User: The target is mitochondrial ATP synthase subunit s from Polyneoptera.

Target sequence: MNIPRITYYSRRHFWAWLNIVWNRVDNDRIQEVGPDLACAEWLMRNGALVKWAGKADYLKDYDSLKEGEGKGGYYIEEIDATEASIMHVGFPHFHGCKHIKKIKLQRCSNVEDKALKSLEILKNSLQHLQVISCGNVTDKGVKSLTTLVNLETLLLYDLPEVKCCKDCALILQESLPKCQVDYRVTEHPHKRYHSTADCPQDTPEKKTNIRE

Starting nanobody, numbered sequentially: QVQLQESGGGLVQAGGSLRLSCAASGGFFSLLGMGWFRQAPGKEREFVAASSASGGSTYYADSVRGRFTISRDNAKNTVYLEMNSLKPEDTAVYYCAAGPPNSLFVPPPRDYVFWGQGTQVTVSS

Predicted starting complex, target first:
Amino acid sequence: MNIPRITYYSRRHFWAWLNIVWNRVDNDRIQEVGPDLACAEWLMRNGALVKWAGKADYLKDYDSLKEGEGKGGYYIEEIDATEASIMHVGFPHFHGCKHIKKIKLQRCSNVEDKALKSLEILKNSLQHLQVISCGNVTDKGVKSLTTLVNLETLLLYDLPEVKCCKDCALILQESLPKCQVDYRVTEHPHKRYHSTADCPQDTPEKKTNIRE
Amino acid sequence: QVQLQESGGGLVQAGGSLRLSCAASGGFFSLLGMGWFRQAPGKEREFVAASSASGGSTYYADSVRGRFTISRDNAKNTVYLEMNSLKPEDTAVYYCAAGPPNSLFVPPPRDYVFWGQGTQVTVSS
């Protein structure tokens, strides 16, 4: 029997593995309780808040999930993933969730381009998306949102690894002509400088009328 | 791999107190949320108490709130359950478990990936 040696290098790999464990899809659980309840369990395990269709408030504990077990009619409608540890490995939980209309991704350090691309699973229902202060999202991830044909609003703000925000906003607006795309540039004194030679059109584009 | 070992169980009269300890080995204790669960014969395992990885958030089942206290000592890689005002219905095997570090809520048992062997607590009337 080999006992793992605990070093700085081993600790980083173990922590990465634990994040995958908390995020991985459990097909047996999906079969047992259905896609919406299994998805809600994954989201809340990772620090996100979930609201059922037809309810006014976000769920306050796991006991609220138990009320949905064995019953139909509990569908996720809104997700607030502020500071949640969700990652792309978990996004396949969205398969079979047909009522998710609104997602807020704010300060989600484990959300990156693969995670944003995976939102295409929700293309038939997602109407409102906010991606705020997600430090690992790049131009590629933002451009992958063009598949979300039912989006009504899209807020993009404080995305330091997006280099060509004007190009991204134009591509999104062209692909999603009915969507109100609001790409806000940080007006903070500490300037994020992202103009490069490979993006000559790096000019802030502002939109108004963003509803929460 | 994390290994968990409970201790401190035993026989106690109703109204009495016990302190359970759960020692963790494997060197990752400060990255883990810790929980106590219990299972009486013929019943489903039920949640008792949980602590976030930092110890800043604690959670209790309604049946034990005010009577039980969870705490942790990250320097000793140990989580504790102080059980006061014990009742015969508290009789069960108590399990220590390790799971998500940053849960805003009490995780269900399946979210815990490391489990101890359990310690018997018996409360006589």

Advisor: All the structures and binding effects I describe are computed predictions, not measurements.

User: Real talk, is p.Leu31Val + p.Pro108Arg in the nanobody bad news for binding?

Advisor: No, predicted binding rises, and this variant becomes the incumbent. In CDR1, Val31 keeps leucine's contact with target Trp15. In CDR3, Arg108 trades proline's packing on target Tyr62 for a salt bridge with target Asp26, despite nearby target Arg29 and Arg45. Binder Pro107 takes over the tyrosine, and framework Arg65 pairs with target Asp63. These gains may outweigh binder Arg110's lost bridge to target Glu41.

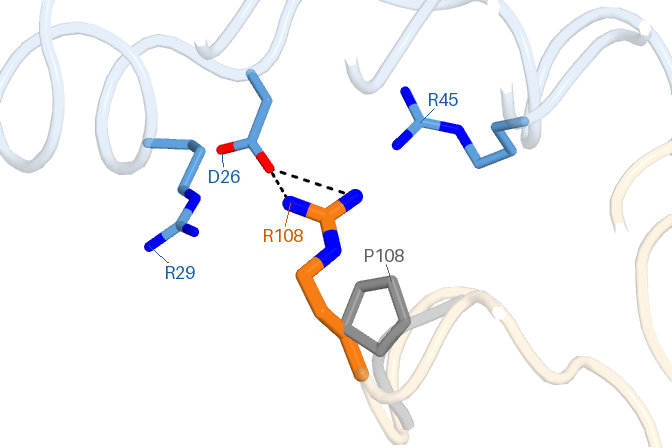
Position 108 with p.Pro108Arg near target Asp26, Arg29 and Arg45, showing the old side chain gray, the new one orange and target residues blue. In every panel, a dashed line is a polar contact in that particular model; only those that persist from model to model count as bonds in the text.

User: Could you help me understand how p.Phe28Ile + p.Phe105Arg affects recognition of the target?

Advisor: Predicted recognition suffers badly, and no reliable pose emerges. The incumbent's Phe28 rests on target Arg11, Phe14 and Trp15, while its Phe105 grazes target Met44 and Tyr62. Losing a flat ring at the first site or adding charge at the second could be responsible.

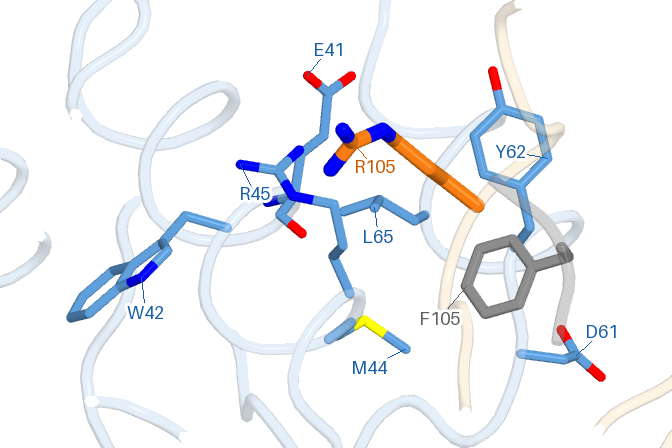
The p.Phe105Arg site, laid onto the earlier pose, with target Met44, Arg45 and Tyr62.

User: Is p.Asn102Thr + p.Val113Pro likely to harm binding?

Advisor: Yes, severe harm is predicted, with no dependable pose. Binder Asn102 only brushes the target around Asn46, but binder Val113 nestles against target Trp17, Leu18 and Trp22. Proline might distort the backbone at that hydrophobic patch, though threonine could share the blame.

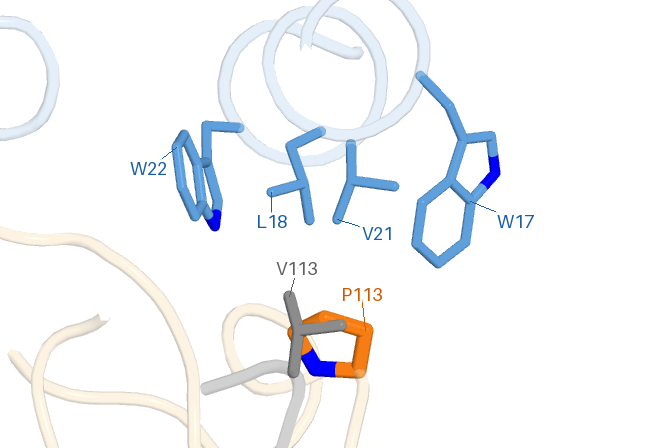
The p.Val113Pro site with target Trp17, Leu18 and Trp22.

User: If the incumbent acquires p.Phe28His + p.Val31Gly + p.Leu104Ile, which way would binding move?

Advisor: Upward, most likely, and all three mutations are carried forward. His28 keeps a ring against target Phe14 and Trp15 but loses target Arg11. Gly31 retains little contact with that tryptophan, and binder Leu32 now lies against it, perhaps given room by glycine. Ile104 skims target Tyr62, whereas leucine had no steady partner.

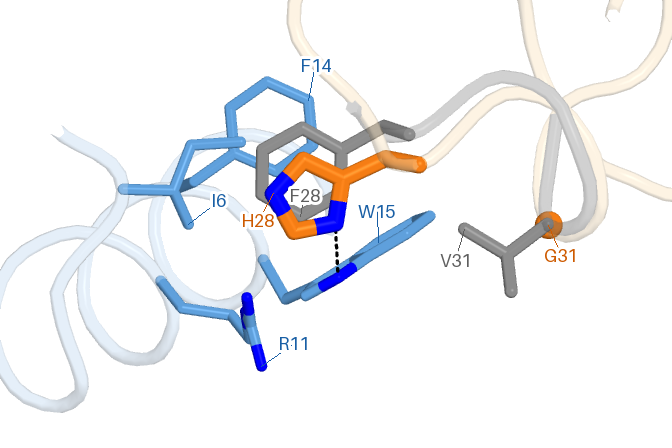
The p.Phe28His + p.Val31Gly sites with target Arg11, Phe14 and Trp15.

User: Would p.Phe105Ile disrupt binding?

Advisor: No, it is predicted to enhance binding and joins the incumbent. Phenylalanine leans on target Met44, Asp61 and Tyr62, while isoleucine only grazes the last. However, binder Ile104 now reaches target Met44, and binder Asn102 settles on target Asn46 and Gly47. The smaller side chain may let CDR3 seat better, although binder Pro100 and Val113 each lose a contact.

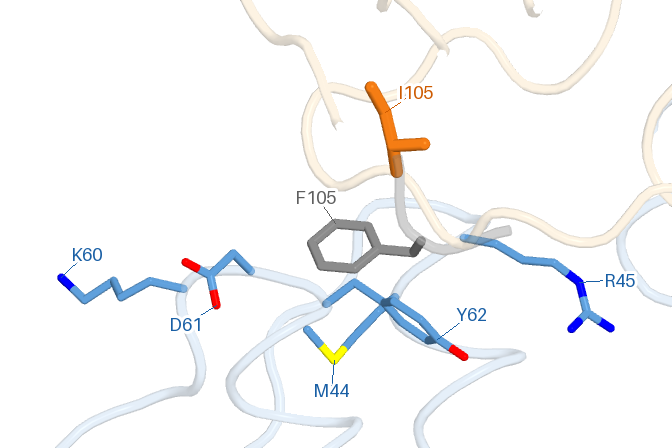
The p.Phe105Ile site with target Met44, Asp61 and Tyr62.

User: Real talk, is p.Pro107Glu bad news?

Advisor: Yes, predicted binding drops sharply. Glutamate still lies against target Tyr62, and binder Ser103 gains a hydrogen bond to the backbone of target Arg45. But binder Asn102 leaves target Asn46 and Gly47, and binder Tyr59 stops packing against target Asp63. Proline's rigidity plausibly holds the loop in shape.

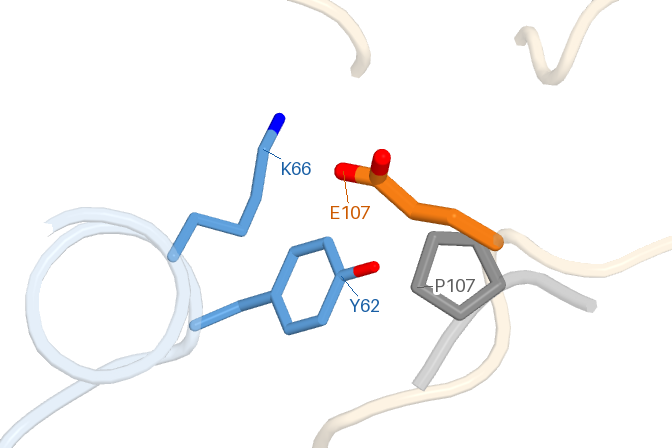
The p.Pro107Glu site with target Tyr62 and Lys66.

User: I wonder what p.Gly99Lys + p.Arg108Tyr does to recognition.

Advisor: Modelled recognition deteriorates greatly, leaving no trustworthy pose. Binder Gly99 sits just within reach of target Trp22, where lysine may not fit. Tyrosine also cannot keep Arg108's salt bridge to target Asp26. The two effects cannot be separated here.

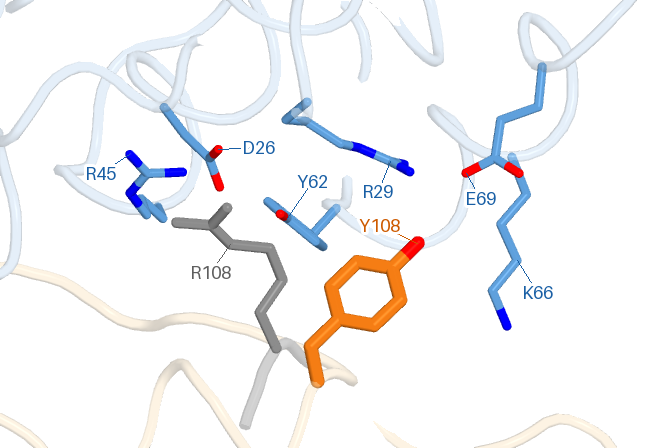
The p.Arg108Tyr site with target Asp26, Arg29 and Arg45.

User: Is p.His28Phe + p.Arg108Pro likely to be harmful?

Advisor: Yes, likely very harmful. Phe28 touches the same target residues that His28 does in the incumbent's current model: Arg11, Phe14 and Trp15. Pro108 gives up the bridge to target Asp26 and finds no lasting partner, while binder Tyr59 loses target Tyr62 and Asp63. The contacts point toward position 108, without proving it.

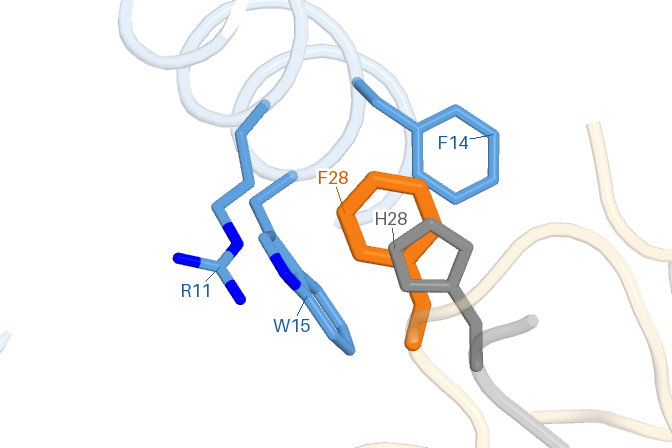
The p.His28Phe site with target Arg11, Phe14 and Trp15.

User: Suppose the incumbent picks up p.Leu32His + p.Pro107Arg. Where does binding go?

Advisor: Far downward, the predictions say. His32 extends leucine's contact with target Trp15 to target Leu18 and Trp22, and Arg107 swaps target Tyr62 for a salt bridge with target Asp63. Yet the pose shifts, pulling binder His28 off target Phe14 and binder Tyr59 off target Tyr62 and Asp63. The new contacts seem to cost established ones.

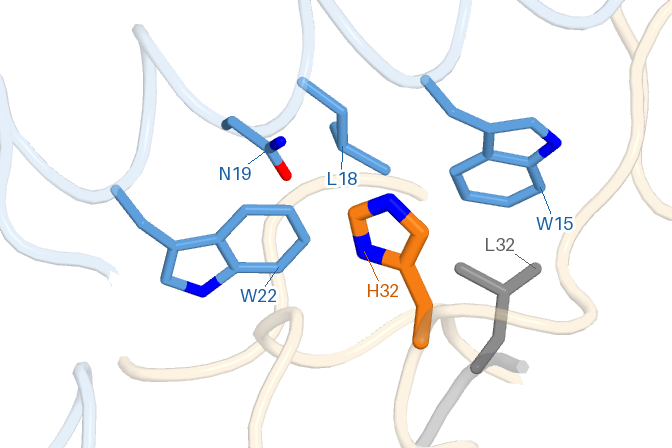
The p.Leu32His site with target Trp15, Leu18 and Trp22.

User: Would p.Pro100Gly + p.Asp111Glu disrupt binding?

Advisor: Yes, predicted binding is heavily disrupted, and no convincing pose remains. Binder Pro100 rests on target Trp22, while binder Asp111 hydrogen-bonds to that tryptophan through its backbone and pairs with target Arg45. Glycine may loosen the loop, and glutamate's extra length may misplace the charge.

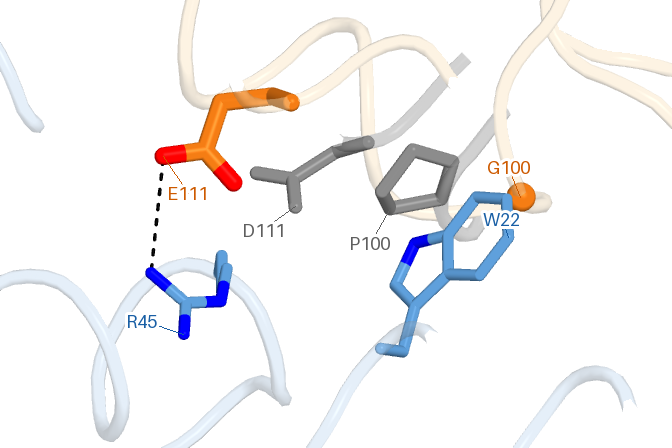
The p.Pro100Gly + p.Asp111Glu sites with target Trp22 and Arg45.

User: Real talk, does p.Leu32Tyr + p.Asn102Ser spell trouble?

Advisor: Yes, computed binding falls steeply. Tyr32 reaches beyond target Trp15 to target Leu18 and Trp22, but binder His28 loses target Phe14 and Trp15, and binder Val2 also leaves that phenylalanine. Ser102 exchanges packing on target Asn46 and Gly47 for a hydrogen bond to target Met44's backbone. As with histidine, a ring at 32 may displace CDR1.

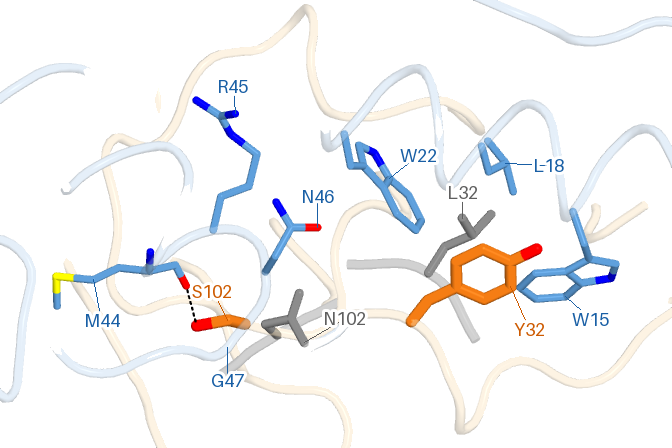
The p.Leu32Tyr + p.Asn102Ser sites with target Trp15, Leu18, Trp22, Met44 and Asn46.

User: Help me understand the effect of p.Gly31Ser + p.Leu32Val + p.Gly99Asn on recognition.

Advisor: Predicted recognition is much poorer, with no credible pose. Valine shortens the side chain that meets target Trp15, while serine and asparagine add bulk where glycines skim target Trp15 and Trp22. Any of these could spoil the fit.

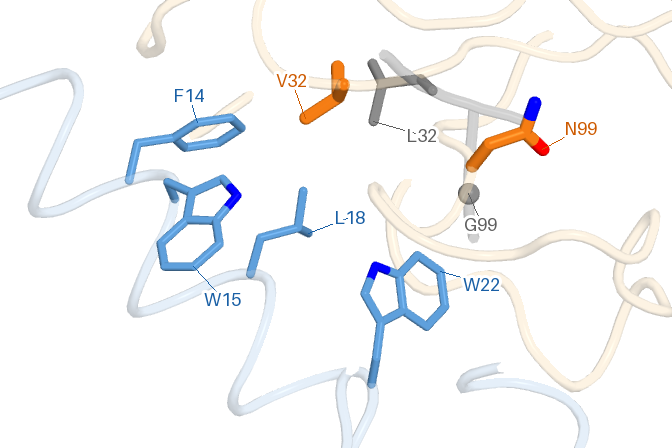
The p.Leu32Val + p.Gly99Asn sites with target Trp15, Leu18 and Trp22.

User: Is p.Arg108Leu + p.Asp111Tyr likely to hurt binding?

Advisor: No, it is likely beneficial, and both mutations enter the incumbent. Leu108 gives up the bridge to target Asp26 and rests on target Arg29, removing a positive charge near target Arg45. Tyr111 loses aspartate's salt bridge but both packs against and hydrogen-bonds to target Asp26 and Arg45, keeping the backbone bond to target Trp22. Binder Arg110 also pairs with target Glu32. Neutral side chains may suit this patch of mixed charges.

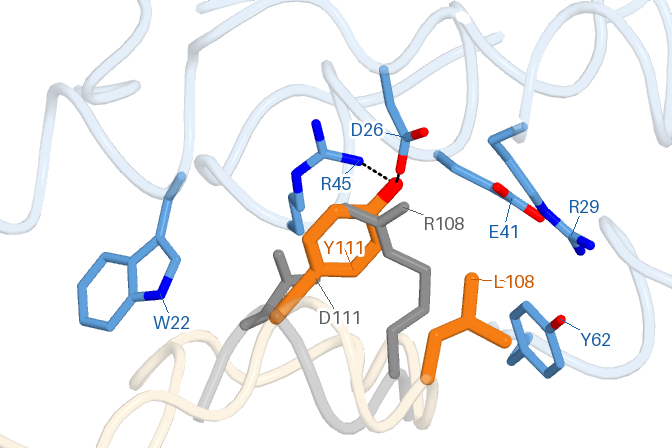
The p.Arg108Leu + p.Asp111Tyr sites with target Trp22, Asp26, Arg29 and Arg45.

User: Hypothetically, which direction does binding take with p.Leu108Ile + p.Tyr111Phe?

Advisor: Steeply downward, most likely. Phe111 keeps the backbone bond and the packing on target Arg45, but loses both side-chain hydrogen bonds and its hold on target Asp26. Ile108 only brushes target Arg29, and binder Phe114 leaves target Leu18. The missing hydroxyl is a plausible cause, though it is not tested alone.

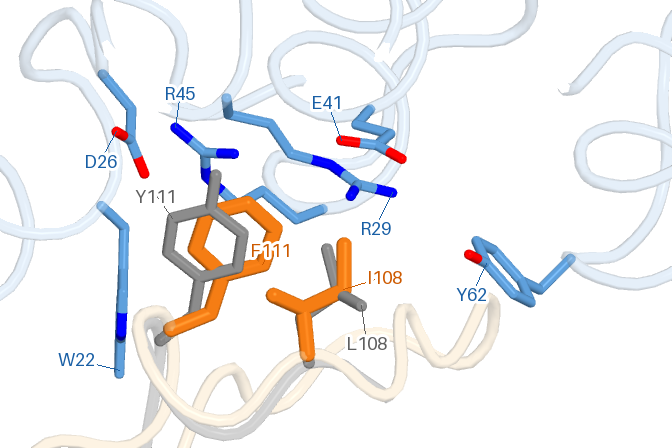
The p.Leu108Ile + p.Tyr111Phe sites with target Asp26, Arg29 and Arg45.

User: Would p.Asn102Glu + p.Ile105Phe disrupt binding?

Advisor: Yes, a large loss is predicted. Glu102 makes only glancing contact with target Asn46 and Gly47, where asparagine sits snugly. Phe105 presses more fully on target Tyr62, but binder Val106 loses target Glu41, Met44 and Tyr62. This fits the idea that a ring at 105 crowds its neighbours.

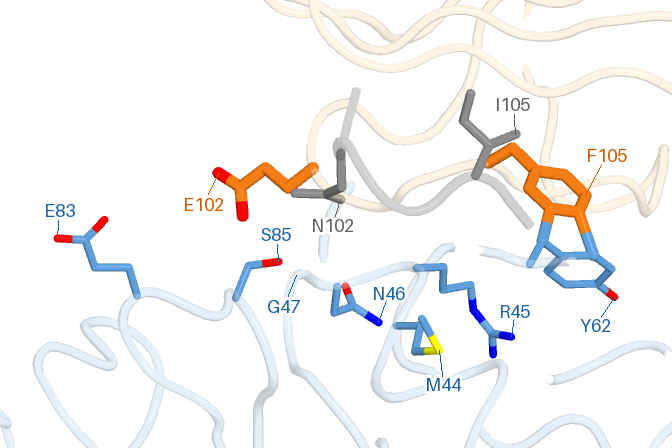
The p.Asn102Glu + p.Ile105Phe sites with target Met44, Asn46, Gly47 and Tyr62.

User: Real talk, is p.Leu32Gly + p.Ile104Thr + p.Ile105Val bad news?

Advisor: Yes, predicted binding suffers greatly. Gly32 abandons target Trp15, and Thr104 loses isoleucine's packing on target Met44, Lys60 and Asp61. Val105 picks up the methionine, but that apparently cannot offset the nonpolar surface removed.

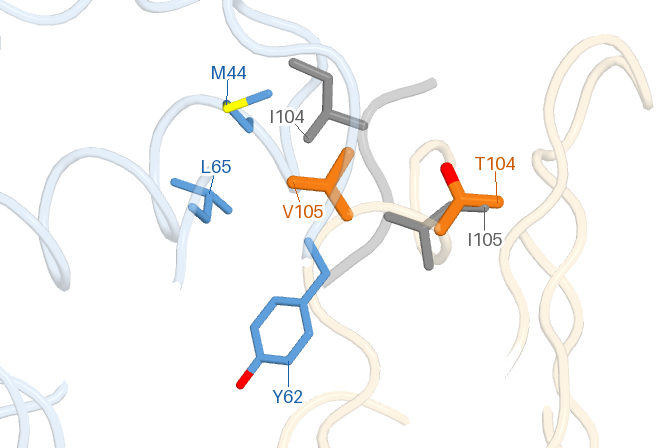
The p.Ile104Thr + p.Ile105Val sites, with the old binder laid onto the new pose, near target Met44 and Tyr62.

User: Which design comes out best, and what does this target want?

Advisor: The best carries p.Phe28His + p.Leu31Gly + p.Leu104Ile + p.Phe105Ile + p.Pro108Leu + p.Asp111Tyr. It is predicted to bind far better than the start, with a confidently modelled interface.

Final sequence: QVQLQESGGGLVQAGGSLRLSCAASGGHFSGLGMGWFRQAPGKEREFVAASSASGGSTYYADSVRGRFTISRDNAKNTVYLEMNSLKPEDTAVYYCAAGPPNSIIVPLPRYYVFWGQGTQVTVSS

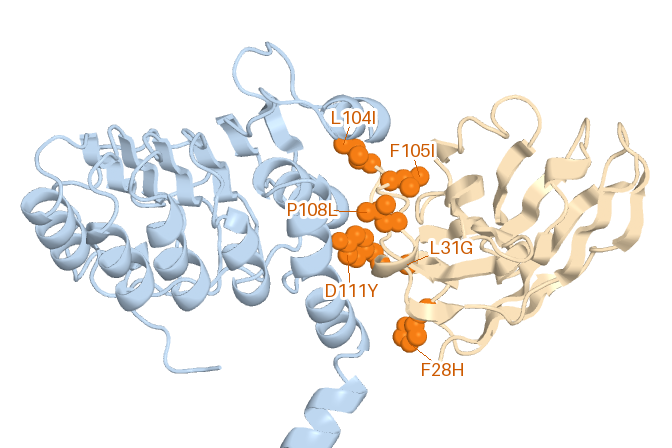
The whole final complex, with the target pale blue, the binder pale orange and side chains that differ from the start as orange spheres.

The predictions favor rings and hydrophobic side chains along the target's aromatic helix. Binder His28 and Leu32 cover target Trp15, binder Val113 and Phe114 meet target Leu18, and binder Pro100 and Pro101 rest on target Trp22.

Around target Met44 and Tyr62, they favor aliphatic side chains at binder positions 104 to 106 and proline at 107, with Asn102 against target Asn46 and Gly47. Binder Tyr59 and Arg65 supply a hydrogen bond and a salt bridge to target Asp63.

At the charged patch, they favor binder Leu108 against target Arg29, binder Arg110 pairing with target Asp26 and Glu32, and a tyrosine at 111 whose hydroxyl can link target Asp26 and Arg45.

The clearest things to avoid, each compared in a single mutation, are phenylalanine at binder position 105 and glutamate at 107. Replacing binder Leu32, Gly99, Pro100, Asn102 or Val113, or removing Tyr111's hydroxyl, also looks risky, though that evidence comes only from combined mutations.